# Reshaping a nanobody against a phage tail protein

The nanobody covers a patch of a phage tail protein where a helix lies beside several strands. The helix offers mostly hydrophobic side chains, while the strands offer many polar ones and exposed backbone.

Target: MALGRELIIKRKNDATEEFEIVCVVEQRSLNINNEEVDTTKPDCDNPGGVLHYSSIGGVQSVRWSGSGAYVSSATQTLVLDDVLNQRKAEYQVTVPSVGTFEGLMTMLSANFQGDKTGELTCDLAGVFQQDVAFAAAA

Starting nanobody: QWQLVESGGGLVQAGGSLRLSCTASGFTFSSNNMGWYRQTAGNEREWVAFIFSNGNPFYADSVKGRFTISRDNAKNTVYLQMNSLKPEDTAVYYCATLRDFYSGERSWGQGTPVTVSS

Modelled complex:
Amino acid sequence: MALGRELIIKRKNDATEEFEIVCVVEQRSLNINNEEVDTTKPDCDNPGGVLHYSSIGGVQSVRWSGSGAYVSSATQTLVLDDVLNQRKAEYQVTVPSVGTFEGLMTMLSANFQGDKTGELTCDLAGVFQQDVAFAAAA
Amino acid sequence: QWQLVESGGGLVQAGGSLRLSCTASGFTFSSNNMGWYRQTAGNEREWVAFIFSNGNPFYADSVKGRFTISRDNAKNTVYLQMNSLKPEDTAVYYCATLRDFYSGERSWGQGTPVTVSS
């Protein structure tokens, strides 16, 4: 039971307006304006589970990367198209027990690999532009 | 230094076929994913076909069923077989690979022109 920091990556489906899972990755990096932000102390006014998104003051970018073993096949081509064209799309990156970043994001790179047992792996790196919203976990 | 050299472009009649090649050097070809892009005058490059290091291919909707990407790791070469060519396929074709995962920087070839006449 190794302690790891998981990131849950979702992309907005433009047709349904719903966020669909792309990948669950083990975090390799999370950088906010080249400084670490203390997200271990969420500021929750209502612990009853209401998510509260806000802009993080002074933040100009949120850059992250991770590697994982699961990718939704329904979103794979859309994410690859985002990467290959460097197209911004709406994404969520959730840090469990900490919170969710949401906004327009460039997926800088993606590697999707399938093995012979049907397990899909992904390596992802992305950056949110300065208008990223953050909602602390309840 | 990373080098990618495309070849095989030329003039072909609509409905015809052409095979492009891209030979790589300066990096571990077998570990890198490879892509083909195309660019018409006055437009941005668009991806056409992409192949992962394990050989799994992906295609843009505009070329599915007509184009086939493949790779030969022993020759450090990626191919694009283009069948049932249309005048809309006229472009300069480039191969590319990811140079740096974290920045997204890519290395590009010089391009090979393809003209499809009606």

Residues are numbered sequentially along each chain, not by an antibody scheme. All structures and effects on binding here are computed predictions, and none is a laboratory measurement.

## CDR contacts across the helix and strands

The first mutant is N33Q+F50W. In the binder, CDR1 Asn33 hydrogen-bonds to target Asn111, and CDR2 Phe50 rests on Leu80 and Leu84 of the target helix. This mutant is predicted to bind more strongly than the start, and both substitutions carry forward. Gln33 bonds to the backbone of target Ala110, Trp50 keeps both leucines, and framework Trp47 gains packing against target Asp81. The longer amide and the broader ring may each help, but their effects are not separated.

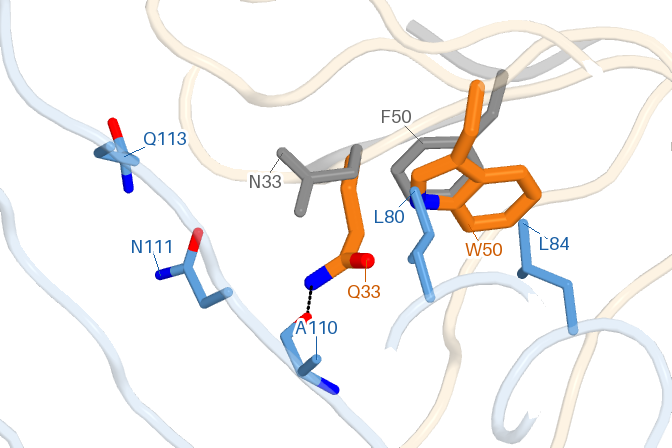
N33Q+F50W, with old side chains gray, new ones orange, and target Leu80, Leu84, Ala110, Asn111 and Gln113 blue. Only one of the repeated predictions is pictured each time, with dashes for its possible hydrogen bonds; the discussion ignores those that don't recur across predictions.

F101Y+S103L alters CDR3. Binder Phe101 lies across target Ser109, Ala110, Asp123, Leu124 and Ala125, its backbone bonded to Ser109, while Ser103 grazes target Leu108. The variant is expected to lose much of its affinity and is dropped. No reliable pose emerges. The Phe101 site may lack room for a hydroxyl, though Leu103 could also be responsible.

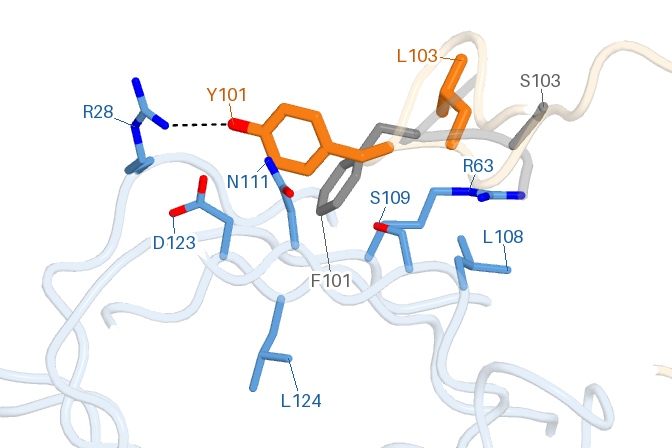
F101Y+S103L with target Arg28, Arg63, Leu108, Ser109, Asn111, Asp123 and Leu124.

F52W+Y102L replaces binder Phe52, which sits against target Leu80, Ala110, Asn111 and Phe112, and Tyr102, which touches target Ser65 and bonds through its backbone to Arg63. The pair sharply lowers predicted affinity and is dropped. The nanobody docks differently, with Trp52 against the target's Ile32, Phe101 and Phe134, and Leu102 against its Arg5. Perhaps an indole is too bulky for the original site.

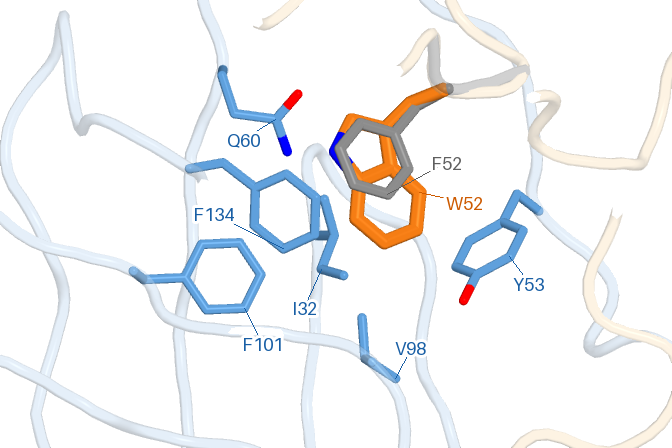
F52W, with the earlier binder laid onto the mutant's pose, among target Ile32, Tyr53, Gln60, Val98, Phe101 and Phe134.

Y102L alone replaces the same tyrosine beside target Arg63 and Ser65. This binder is modelled to bind more strongly than the best design so far, and Leu102 carries forward. The leucine only brushes target Arg63, Ser65, Leu108 and Ala125, while Trp47 loses its packing against target Asp81 and Trp50 loses Leu80. These contacts do not explain the gain. The result does point to Trp52 as the trouble in the previous pair.

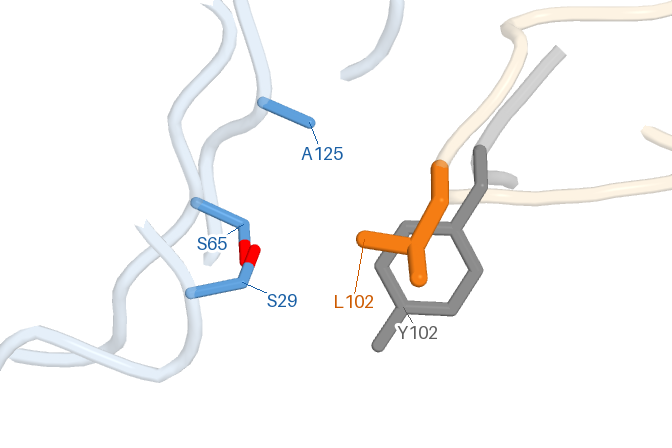
Y102L with target Ser29, Ser65 and Ala125.

F52Y+L102G changes Phe52, now against target Leu80, Asn111 and Phe112, and the lightly engaged Leu102. The variant is predicted to lose affinity heavily and is set aside. It has no dependable pose. A hydroxyl at position 52 might be buried without a partner, or glycine might loosen CDR3.

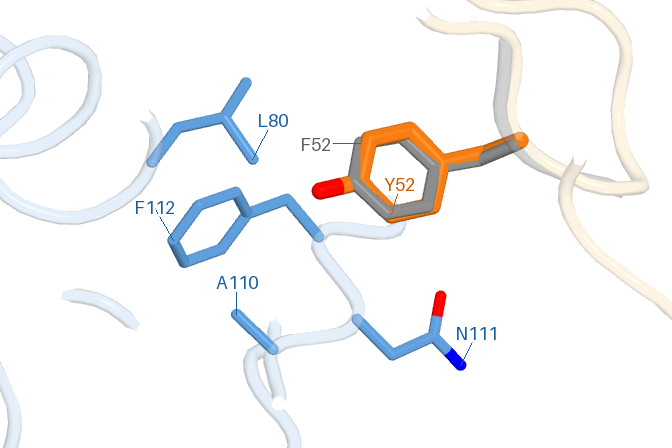
F52Y, laid onto the earlier design's pose, with target Leu80, Ala110, Asn111 and Phe112.

W50I puts a branched aliphatic side chain where binder Trp50 meets target Leu84. It lowers predicted affinity, so tryptophan stays. Ile50 still touches Leu84, Trp47 gains contacts with target Asp81 and Asn85, and Phe58 reaches target Phe112. However, binder Tyr37 and Arg106 lose their hydrogen bonds to the backbone of target Leu84 and Val83, respectively. The large ring may hold the nanobody where those bonds can form.

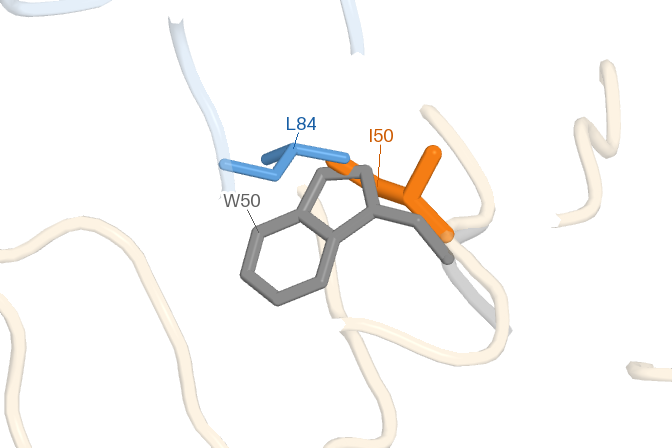
W50I beside target Leu84.

## Around the target's Leu108 to Gln113 strand

N56Q+L98N changes CDR2 Asn56, which skims target Phe112 and Gly114, and CDR3 Leu98, which rests on target Ser109. This binder is predicted to bind far more weakly than the best design so far and is dropped. No trustworthy pose is available. Losing the leucine's packing seems a likelier cause than lengthening a peripheral amide, though the pair cannot settle that.

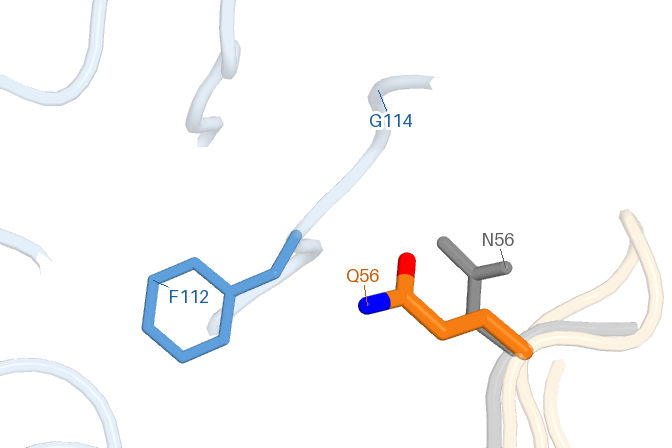
N56Q, laid onto the earlier design's pose, with target Phe112 and Gly114.

S103T adds a methyl group to binder Ser103, which scarcely reaches target Leu108. The variant is expected to keep about the same affinity, and serine stays. Thr103 makes the same faint contact, so the methyl probably finds little surface to cover.

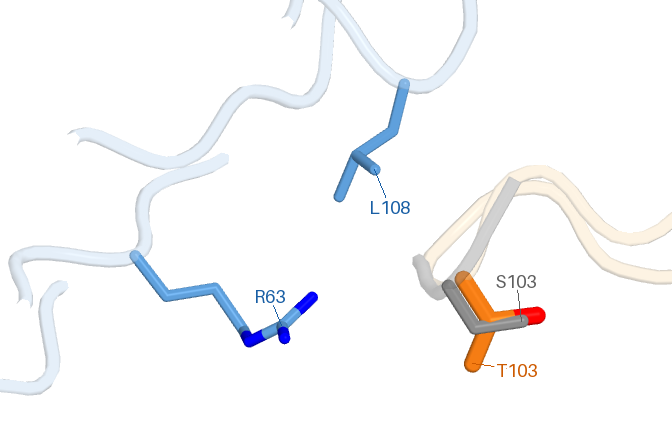
S103T with target Arg63 and Leu108.

S53A removes the CDR2 hydroxyl at Ser53, a residue that hydrogen-bonds to target Gln113. It leaves predicted affinity essentially unchanged and is not adopted. Ala53 has no persistent contact, and neighbouring Asn54 also lets go of Gln113. Such a bond may be worth little because water can serve as a partner instead.

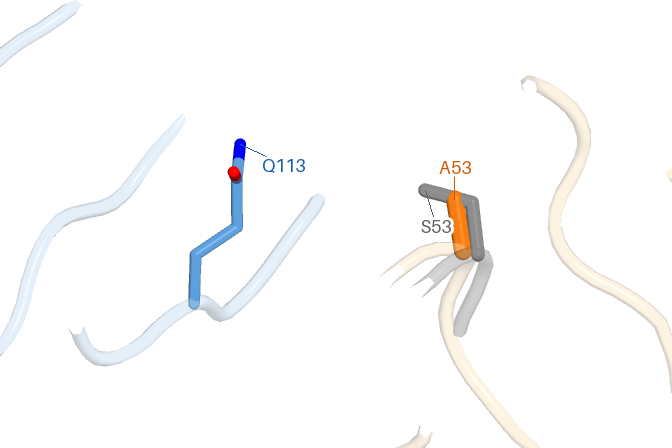
S53A beside target Gln113.

## The helix and its neighbouring strands

F58V+R106L changes CDR2 Phe58, which covers target Gln76 and Leu80, and CDR3 Arg106, which bonds to the backbone of target Val83. This binder is computed to bind much more weakly than the best design so far and is dropped. Val58 retains only Leu80, and Leu106 makes no lasting contact. Both ends of the helix lose a partner, and either loss could matter.

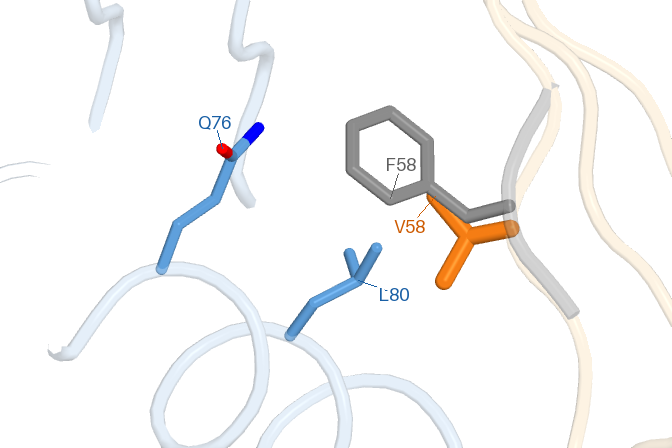
F58V with target Gln76 and Leu80.

W50F+N56R restores phenylalanine where Trp50 meets target Leu84, and replaces Asn56 at the fringe of target Phe112 and Gly114. The variant is predicted to lose affinity and is not kept. Phe50 holds Leu84, while Arg56 bonds to target Gln76 and the Glu119 backbone and lies against Lys116. Binder Ser53 and Asn54 lose target Gln113. The smaller ring may be the cost, consistent with W50I, or arginine may sit poorly beside a lysine.

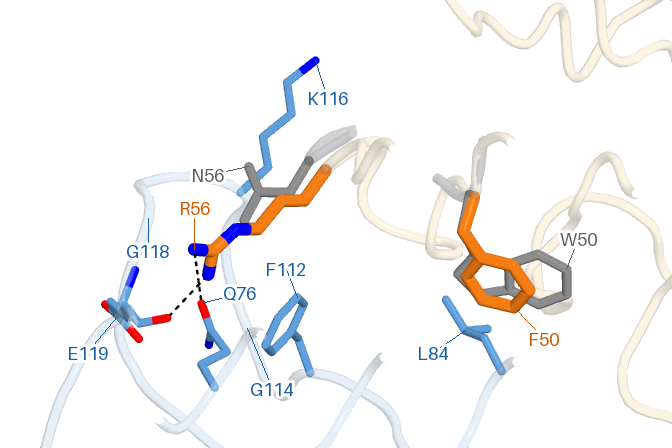
W50F+N56R with target Gln76, Leu84, Phe112, Gly114, Lys116, Gly118 and Glu119.

F52R+F101M replaces the binder's Phe52, against target Leu80, Asn111 and Phe112, and its Phe101, over target Ser109, Ala110 and Asp123 to Ala125. Together they greatly lower predicted affinity, and neither is kept. No convincing pose remains. A charge may be poorly tolerated between Leu80 and Phe112, and flexible methionine may be a poor stand-in for a flat ring.

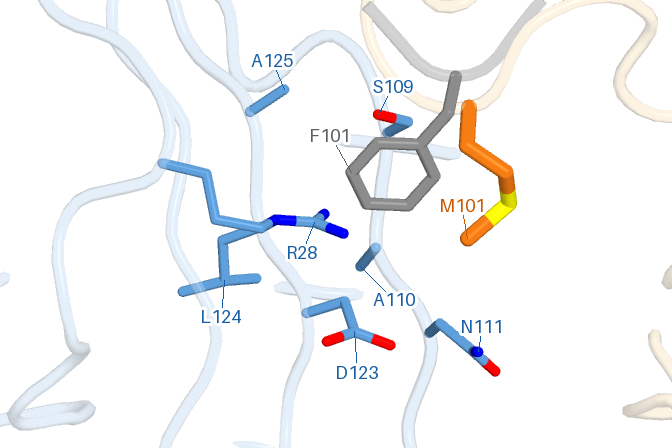
F101M, laid onto the earlier design's pose, with target Arg28, Ser109 to Asn111 and Asp123 to Ala125.

F58M changes only the binder ring covering target Gln76 and Leu80. This binder is predicted to bind far more weakly than the best design so far, so Phe58 stays. Met58 touches target Thr77 and Leu80 but loses Gln76, as Val58 does. So modest a shift hardly explains the size of the drop, but it suggests that aromatic shape matters beyond hydrophobicity.

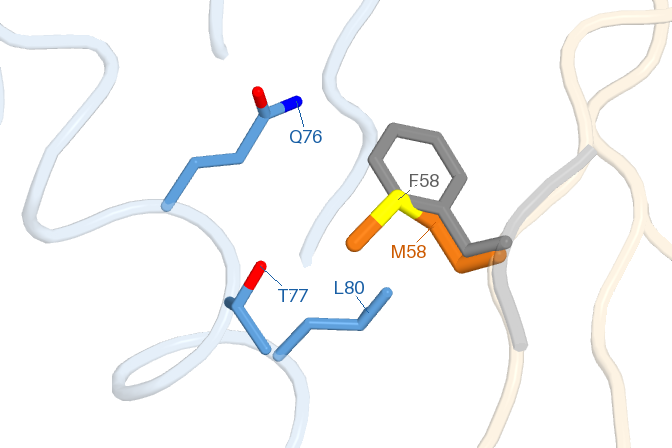
F58M with target Gln76, Thr77 and Leu80.

## The flanks of CDR3

N54S+L98R changes CDR2 Asn54, which leans on target Gln113, and Leu98, on target Ser109. The variant is expected to lose a great deal of affinity and is dropped. Its placement is too uncertain to read contacts from. A long, charged side chain may not fit the leucine's space, though Ser54 could contribute.

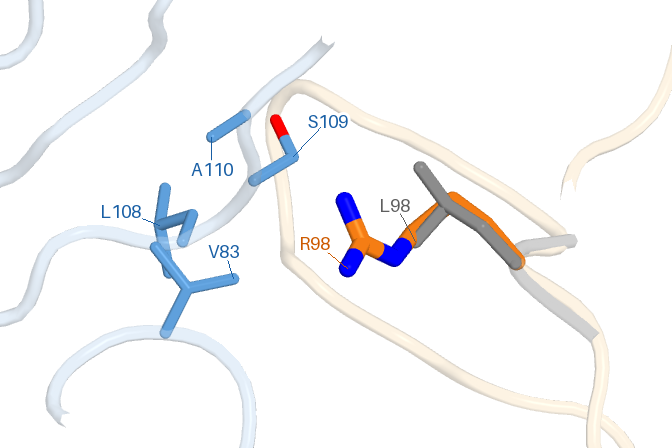
L98R, laid onto the earlier design's pose, with target Val83, Leu108, Ser109 and Ala110.

L98N alone swaps the leucine on target Ser109 for a polar residue of similar size. It steeply lowers predicted affinity, and leucine stays. Again there is no credible pose, so this substitution is enough to account for the N56Q+L98N result. Asparagine and arginine both appear only in large losses here, suggesting that the position needs a nonpolar side chain.

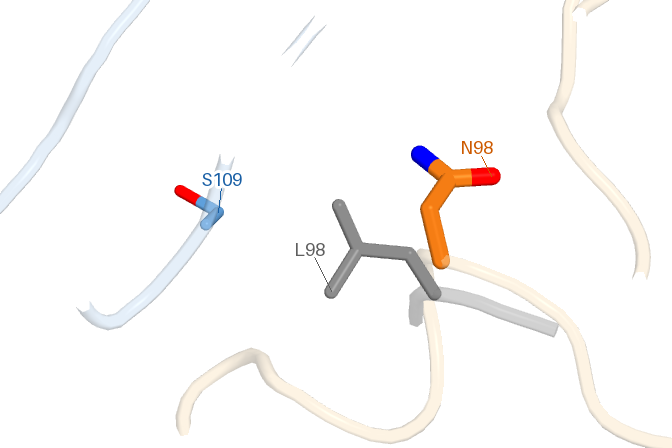
L98N, laid onto the earlier design's pose, beside target Ser109.

R106D shortens binder Arg106, the partner of the target's Val83 backbone, and reverses its charge. This binder is modelled to bind far more weakly than the best design so far and is dropped. No pose can be assigned with confidence. Carbonyls near a helix's C-terminal end welcome donors and positive charge, which may be why arginine suits this site. Neither aspartate nor the earlier leucine supplies those.

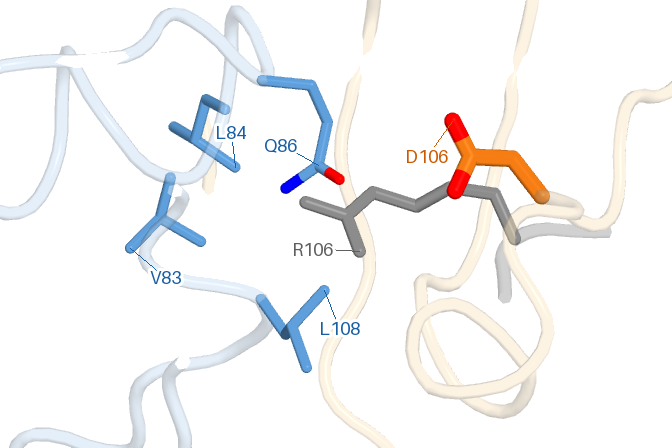
R106D, laid onto the earlier design's pose, with target Val83, Leu84, Gln86 and Leu108.

## The whole interface

The best design overall is N33Q+F50W+Y102L, predicted to bind far more strongly than the start, with a confidently modelled interface.

Final nanobody: QWQLVESGGGLVQAGGSLRLSCTASGFTFSSNQMGWYRQTAGNEREWVAWIFSNGNPFYADSVKGRFTISRDNAKNTVYLQMNSLKPEDTAVYYCATLRDFLSGERSWGQGTPVTVSS

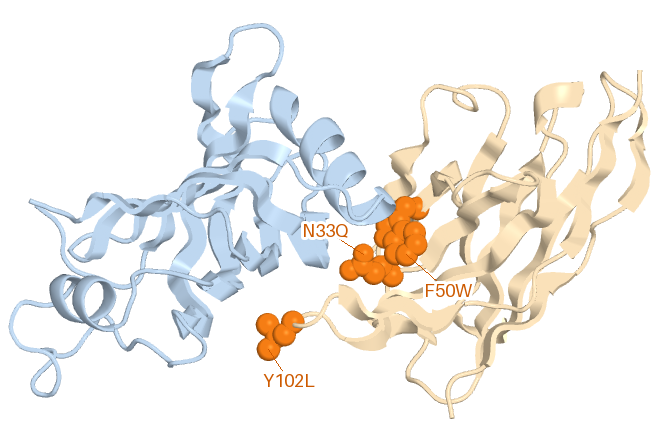
The final complex, with the target pale blue, the binder pale orange, and side chains that differ from the start as orange spheres.

Along the target helix, the predictions favor aromatic cover: binder Trp47 and Trp50 on Leu84, Phe58 on Gln76 and Leu80, and Phe52 bridging Leu80 to the neighbouring strand. Hydrogen bonds accompany this packing, from binder Trp47 to target Asp81 and from Tyr37 and Arg106 to the helix backbone. Over the strands, the favored binder has nonpolar Leu98, the flat ring of Phe101, and Gln33 reaching the backbone of target Ala110, although glutamine's own contribution is not isolated.

Leucine is preferred to tyrosine at binder position 102 despite little contact, while alanine at 53 and threonine at 103 make little predicted difference. The predictions argue against isoleucine at 50, methionine at 58, a polar residue at 98 and an acid at 106. Every mutant that alters the binder's Phe52 or Phe101 also fares much worse, always alongside a second substitution, so the predictions favor keeping both rings.